The target is a DUF6932 family protein from Sphingomonas.

Target sequence: MAIPDWNEFGLLPEGIHDSDFGEIAERLAFNDHRASLVRGLERALDWLSTMPPIKGLIVDGSFVTDKELPSDIDAVAMIGNLTERNQREWVRAWQPRHQELKEQHRVDLYPTVENRGNNFAAYFQYLRPEEALDRGAPLGVLKGLLRITI

Starting nanobody (VHH), numbered sequentially along the chain: DVQLVESGGGLVQPGGSLRLSCAASGRTFSNYAMGWFRQAPGKEREFVVAIGPGGVTFDAVSLEGRFTISRDNAKNTVYLQINSLRPEDTAVYYCASVFDPKSMFTGRPENFDYWGQGTLVTVSS

Here is the predicted structure of the unmutated complex.
């Protein structure tokens, strides 16, 4: 068990939590809309399997909160294990696919090379002030993220 | 406010090289994606190359890899190395930044948050 319970604000606790697709599908597809998004995530993972292997995928955005109807799944591909040349080729192969993933599968995926552990969570986790107020959370609160090892 | 200041422009001959610099003021430079755009006389501003906060780079394919971006987070500075200069590279070169790294992959000027004043590169014909 890797996905923790929501905190009092409906967010994952701060930090990056290891998970897998099966756990995400079981825990985060808690309505028909979210189940549709999870099918899109599976398509993105299928595509990633045809690419050079990467270290992992960070899943973020409102999908990893208790929000009933997130518009998409935000994801970050960790490509830092690749050489600089292979990173550029990965990005070029990804770029035309990005629009397809977003439009057909509602997965907004982009690459990054840097992994900063706890600072990485802060980098991707900022909650807009309006959303923090809506949830009754302090301004500047950090939400947790999920990682799928690939 | 984030301020960006370009330098290093000038007159160069075809086939030459030039290195532009963009100094950023403000905290959290390391969290921003940084990019270079250029605008030739009578043309719209066009994307050249960008580098994400994590170091991934994205360049305009039409420029054939002649433009290399790098960043030095300790100095809050981003660089553009231009090689094999051609007369059509004559333009004002602009440094830009954006917090959301997904925006850098659009290559669209309206998706960048902050801009420098530009530095002129002239390649003699």
């Amino acid at each position: 068990m890797a996905i923790p319970d929501w905190n009092e604000f409906g967010l994952l606790p701060e930090g990056i939590h290891d998970s897998d697709f099966g756990e995400i599908a079981e825990r985060l597809a808690f309505n028909d809309h979210r189940a549709s998004l999870v099918r899109g995530l599976e398509r993105a993972l299928d595509w990633l399997s045809t690419m050079p292997p990467i270290k992992g995928l960070i899943v973020d955005g409102s999908f990893v909160t208790d929000k009933e109807l997130p518009s998409d799944i935000d994801a970050v591909a960790m490509i830092g294990n690749l050489t600089e040349r292979n990173q550029r080729e990965w990005v070029r192969a990804w770029q035309p696919r990005h629009q397809e993933l977003k439009e057909q599968h509602r997965v907004d995926l982009y690459p990054t090379v840097e992994n900063r552990g706890n600072n990485f969570a802060a980098y991707f986790q900022y909650l807009r002030p309006e959303e923090a107020l809506d949830r009754g959370a302090p301004l500047g609160v950090l939400k947790g993220l999920l990682r799928i090892t690939i | 406010d984030v301020q960006l200041v370009e330098s290093g422009g000038g007159l160069v001959q075809p086939g030459g090289s030039l290195r532009l610099s963009c100094a950023a003021s403000g905290r959290t430079f390391s969290n921003y994606a940084m990019g270079w755009f250029r605008q030739a006389p009578g043309k719209e501003r066009e994307f050249v190359v960008a580098i994400g906060p994590g170091g991934v780079t994205f360049d305009a394919v039409s420029l054939e890899g002649r433009f290399t971006i790098s960043r030095d987070n300790a100095k809050n500075t981003v660089y553009l190395q231009i090689n094999s200069l051609r007369p059509e590279d004559t333009a004002v070169y602009y440094c830009a930044s954006v917090f959301d790294p997904k925006s850098m992959f659009t290559g669209r000027p309206e998706n960048f948050d902050y801009w420098g004043q530009g530095t002129l590169v002239t390649v003699s014909s």

All structures and outcomes here are computed predictions, and none has been checked by experiment.

The first mutant, F105L, ranks lower than the starting design. It trades an aromatic ring in the binder's CDR3 loop for a smaller aliphatic side chain. Neither version can be placed reliably on the target, so contacts cannot explain the drop. The starting sequence remains the working design.

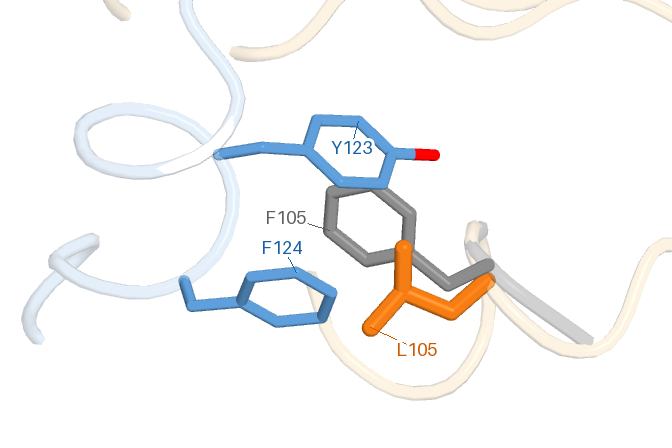
F105L near target Tyr123 and Phe124, with the old binder laid onto the new pose, the old side chain gray, the new one orange and target residues blue. In every panel, a dashed line is a polar contact in that particular model; some don't hold up in repeat predictions, and the text doesn't count them.

With P53V/K102W, computed binding goes down. Valine replaces a rigid proline in CDR2, and bulky tryptophan replaces a charged lysine in CDR3. There is still no dependable binding geometry to interpret, and both edits are dropped.

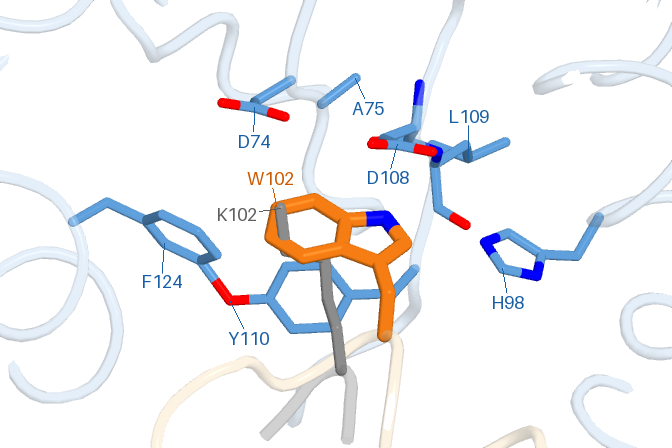
K102W with its target surroundings, including Asp74, His98, Tyr110 and Phe124.

The CDR2 pair V56L/T57I ranks higher and becomes the working design. The binder now adopts a well-defined pose, in which its Leu56 rests against target Ile79, Val91, Pro111, Thr112 and Val113. Leucine reaches farther than valine and plausibly fills this mostly nonpolar patch better. Binder Ile57 makes no consistent contact, which points to Leu56 as the likelier contributor, although this mutant cannot separate the two.

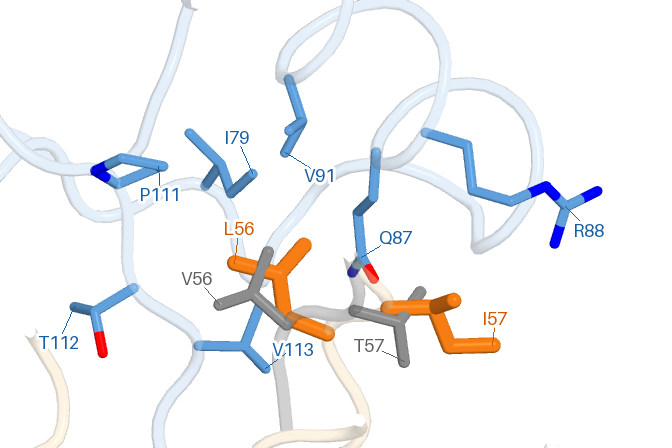
V56L/T57I among target residues including Ile79, Arg88, Val91, Pro111 and Val113.

S30N/L56D is predicted to weaken binding greatly. In the working design, Ser30 of CDR1 only grazes target Asn115, whereas Leu56 occupies the nonpolar patch. The mutant has no settled pose. Burying a charged aspartate among hydrocarbon side chains is costly and is the probable cause, though the CDR1 edit may contribute.

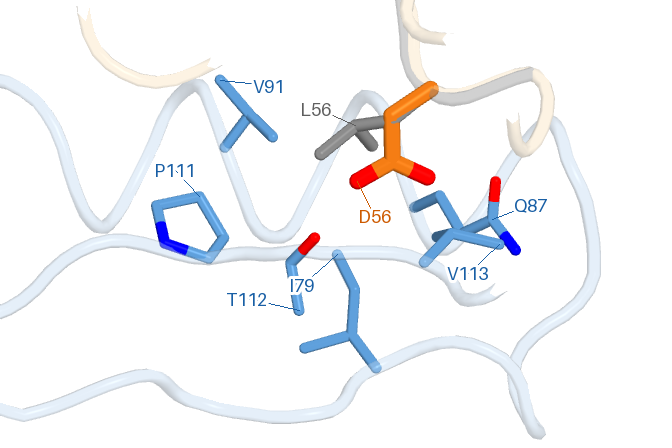
L56D laid onto the earlier pose, near target Ile79, Val91, Pro111 and Val113.

Computed binding goes down sharply with F58L/F105L. Before the edits, Phe58 in CDR2 lies against target Gln95, and Phe105 in CDR3 meets target Trp94, Tyr110 and Pro111. With both rings replaced, the binder's placement becomes uncertain. Leucine is also hydrophobic, so size or flat shape may matter at one or both sites.

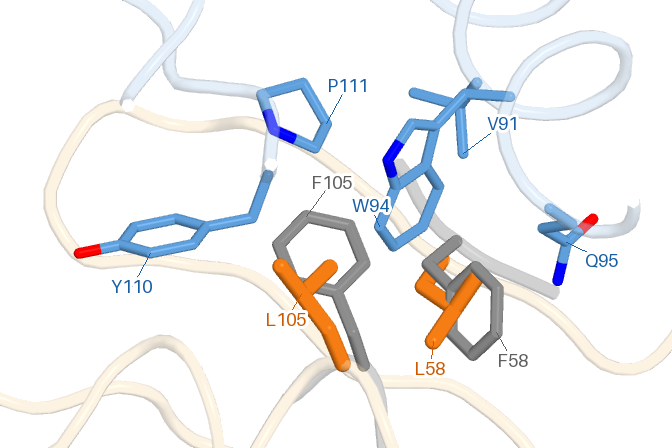
F58L/F105L with target Val91, Trp94, Gln95, Tyr110 and Pro111.

The mutant L56V/F105R ranks far lower and no longer docks in a definite way. One edit shortens the leucine that reaches the target's Ile79 and Val91, while the other puts a positive charge where a ring lay against the target's Trp94 and Tyr110. Either could spoil the nonpolar packing.

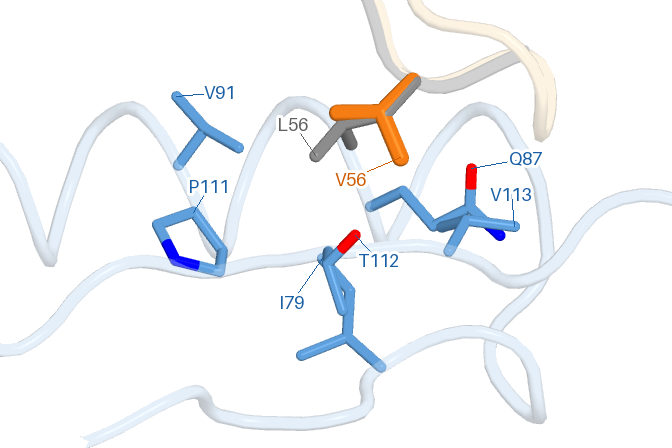
L56V superimposed on the earlier pose, beside target Ile79, Val91, Pro111 and Val113.

L56D/F99S also ranks far below the working design. Binder Leu56 in the nonpolar patch and CDR3 Phe99, which leans on target Tyr123, both give way to small polar residues, and no reliable pose survives. The result fits a need for hydrophobic contact without showing how the loss is shared.

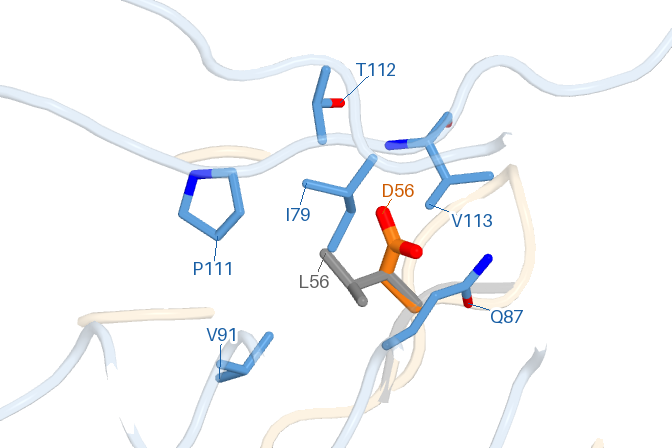
L56D overlaid on the earlier pose, with target Ile79, Gln87, Val91 and Val113 nearby.

The single edit F58Y leaves computed binding about the same. The binder's tyrosine keeps the contact with target Gln95, adds a hydrogen bond to it and also touches target Val91. Extra contacts need not bring a net gain, perhaps because polar groups give up bonds to water in order to pair. The working design keeps Phe58.

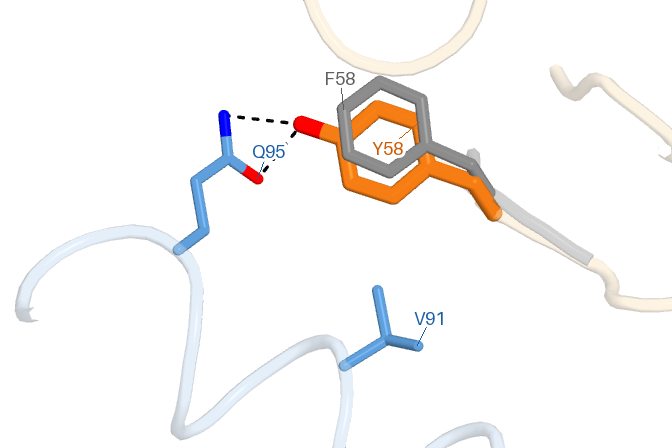
F58Y beside target Val91 and Gln95.

For N31T/L56V, computed binding goes down steeply, and the pose becomes uncertain. Asn31 in CDR1 only brushes target Asn115 and Asn118 in the working design, while Leu56 is well seated. Valine at binder position 56 has now fared badly alongside different partner edits, suggesting that the patch needs leucine's reach as well as its hydrophobicity.

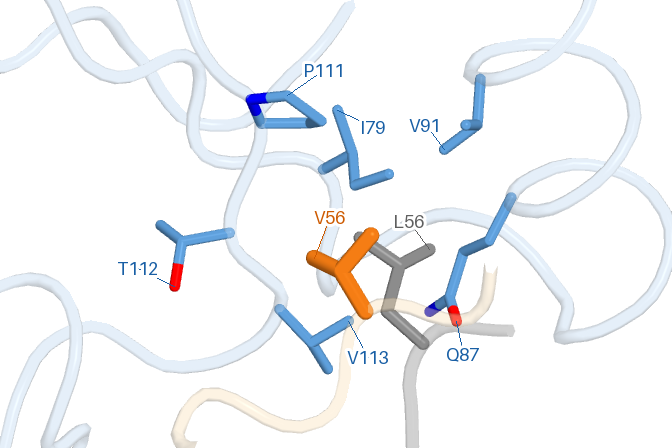
L56V with target residues including Ile79, Val91, Thr112 and Val113.

G54S/F99L is predicted to weaken binding. In CDR2, Gly54 lightly touches target Val113 and Asn115, and the serine that replaces it sits against Val113. In CDR3, Leu99 fails to keep the contact that phenylalanine makes with target Tyr123. The lost aromatic pairing is a reasonable explanation, but replacing a flexible glycine may carry its own cost.

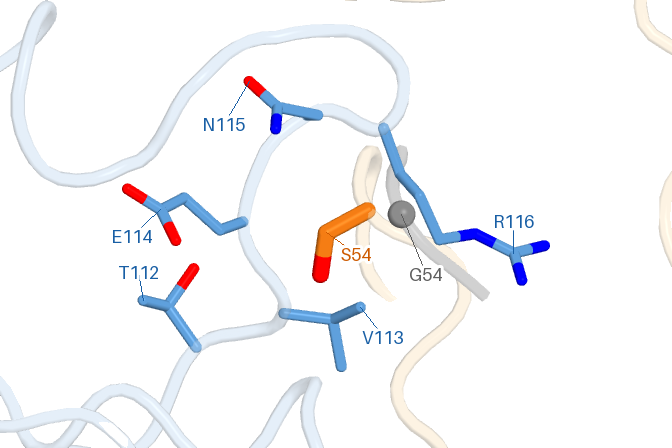
G54S alongside the target stretch from Thr112 to Arg116.

With N31L/F105V, the binder ranks much lower and cannot be positioned with confidence. Its Asn31, at the fringe of target Asn115 and Asn118, becomes a side chain unable to hydrogen-bond. Its Phe105 becomes a valine, probably too short to span target Trp94, Tyr110 and Pro111. Both changes could matter.

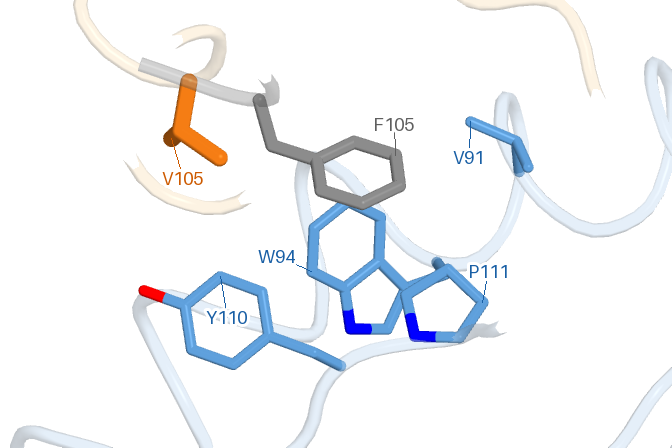
V105 of the F105V edit laid onto the earlier pose, near target Val91, Trp94, Tyr110 and Pro111.

G54S/D100Y is predicted to weaken binding severely. Asp100 in CDR3 touches and hydrogen-bonds to target Tyr123 in the working design, whereas the mutant has no clear pose. Because binder Ser54 is compatible with a defined pose in G54S/F99L, suspicion falls on the bulky new tyrosine or on the combination.

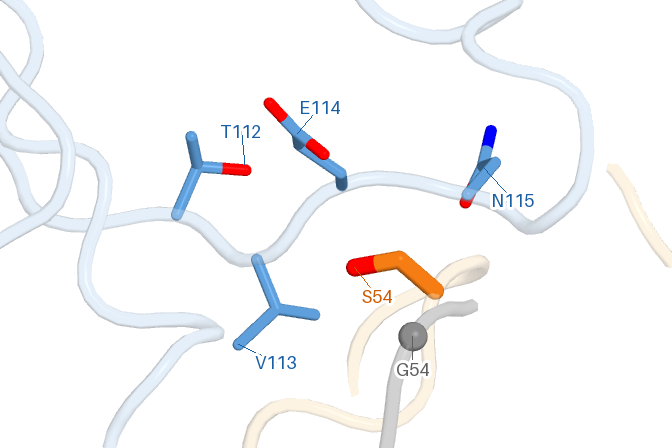
G54S near target Thr112, Val113, Glu114 and Asn115.

Computed binding goes up with F58Y/S103G, and both edits join V56L/T57I in the working design. Binder Tyr58 lies against target Val91, Trp94 and Gln95 and hydrogen-bonds to Gln95. In CDR3, where Ser103 has no lasting contact, Gly103 forms a backbone hydrogen bond to target Thr112, as does its neighbor Lys102. Binder Asn31 gains a hydrogen bond to target Asn118, and binder Ile57 meets target Arg88. In exchange, Lys102 gives up a salt bridge to target Asp74 and contact with target Tyr110, and binder Phe105 leaves target Trp94. Since F58Y alone is neutral, the gain appears to depend on the glycine, whose flexibility may let the loop backbone approach the target.

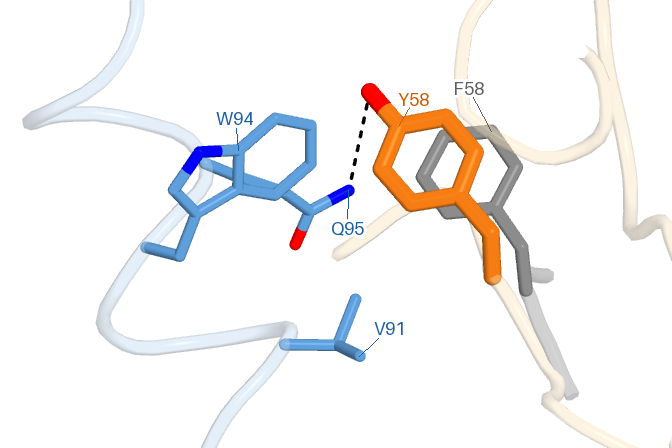
F58Y with target Val91, Trp94 and Gln95.

Y58Q/K102M ranks lower than this new working design. Binder Gln58 retains only target Val91 from the tyrosine's partners. Binder Met102 keeps lysine's backbone bond to target Thr112 and its packing with target Tyr123 and Phe124, and adds target Phe120. However, the backbone bonds from binder Ser30 to target Asn115 and from binder Gly103 to Thr112 disappear, as does binder Leu56's contact with Thr112. These losses seem to outweigh the added packing, and either edit could cause them.

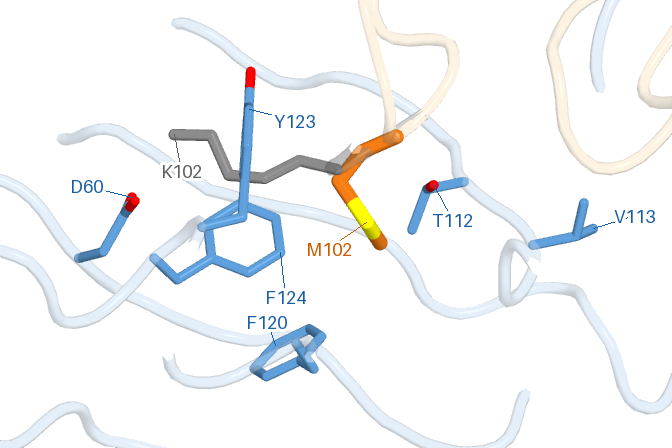
K102M among target residues including Thr112, Phe120, Tyr123 and Phe124.

The CDR3 edit N111S is predicted to weaken binding. Neither asparagine nor serine here touches the target consistently, so the effect is presumably indirect, through loop shape. Binder Thr106 gains contact with target Trp94 and a backbone bond to target Gln95. Meanwhile, binder Ser30 loses its backbone bond to target Asn115, and binder Lys102 and Gly103 lose theirs to target Thr112.

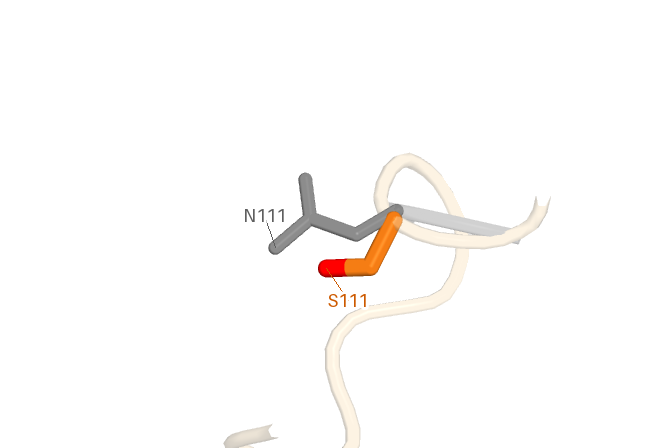
N111S with the old binder laid onto the new pose and no target residue close enough to draw.

K102I sends computed binding far down. Like methionine, isoleucine keeps the backbone bond to target Thr112 and adds target Phe120 to the contacts with Tyr123 and Phe124. Yet binder Gly103 again loses its bond to Thr112, and binder Asn31 loses its bond to target Asn118. Lysine's charge or flexibility may help seat the loop, and isoleucine's branching next to the backbone could explain the larger penalty.

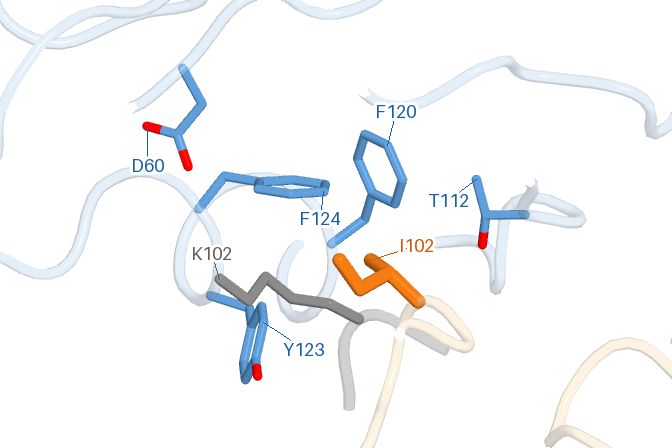
K102I with target Asp60, Thr112, Phe120, Tyr123 and Phe124.

The mutant D100N ranks higher and is carried forward as the working design. By this stage, binder Asp100 has no persistent contact with the target, and Asn100 makes none either, so contacts do not explain the gain. The edit removes a negative charge while preserving size, which might improve the electrostatics or the conformation of CDR3.

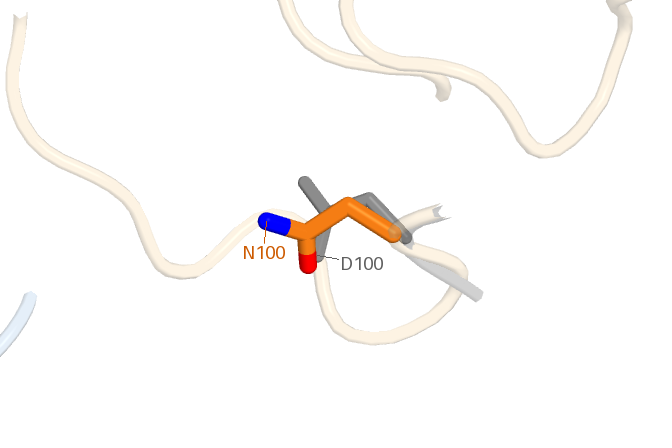
D100N, with no target residue near enough to be shown.

L56V/I57F ranks far lower and is discarded. In the working design, Leu56 nestles among target Ile79, Gln87, Val91, Pro111, Thr112 and Val113, while binder Ile57 lies along target Arg88. The mutant loses this defined pose. The larger phenylalanine may interfere, but the outcome matches the other mutants that shorten Leu56 to valine.

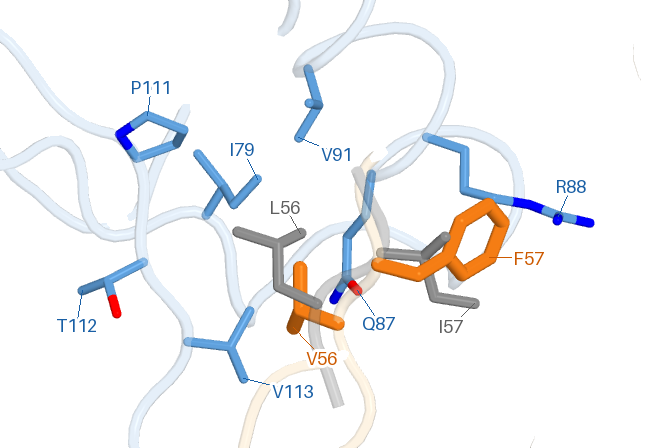
L56V/I57F laid onto the earlier pose, near target Ile79, Arg88, Val91 and Val113.

The best design overall is V56L/T57I/F58Y/D100N/S103G, which ranks far higher than the start and has a confidently predicted interface.

Final sequence: DVQLVESGGGLVQPGGSLRLSCAASGRTFSNYAMGWFRQAPGKEREFVVAIGPGGLIYDAVSLEGRFTISRDNAKNTVYLQINSLRPEDTAVYYCASVFNPKGMFTGRPENFDYWGQGTLVTVSS

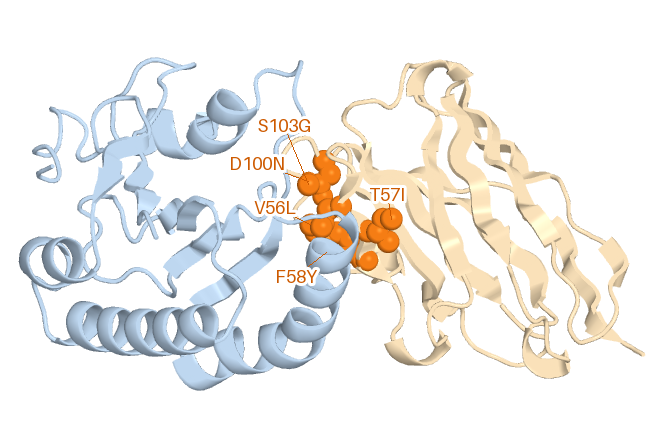
The whole final complex, with the target pale blue, the binder pale orange and the side chains that differ from the start as orange spheres.

The predictions favor a binder whose CDR2 fills the target's nonpolar patch around Ile79, Val91, Pro111 and Val113 with a leucine at position 56. Beside it, binder Ile57 offers an aliphatic surface to target Arg88. An aromatic ring suits binder position 58, where the final tyrosine covers target Val91 and Trp94 and hydrogen-bonds to the backbone of target Pro111. The binder's unedited Asp59 and framework Val61 meet target Arg92 through a salt bridge and packing, respectively.

In CDR3, the predictions favor flexible Lys102 and Gly103, whose backbones bond to target Thr112, and neutral asparagine over aspartate at position 100. The target's aromatic side chains take nonpolar surfaces: binder Phe99, Pro101 and Lys102 meet target Tyr123, binder Lys102 and Met104 meet target Phe124, and binder Met104 and Thr106 meet target Tyr110. In CDR1, the Ser30 backbone and polar Asn31 supply hydrogen bonds to the target loop bearing Asn115 and Asn118.

The predictions disfavor valine or aspartate at binder position 56, hydrophobic replacements for Lys102, and loss of the rings at 58, 99 and 105, although Phe105 is not among the final contacts and most of this evidence comes from paired edits. They also disfavor edits that gain packing while giving up backbone hydrogen bonds to target Thr112, even when the edited residue lies outside the interface.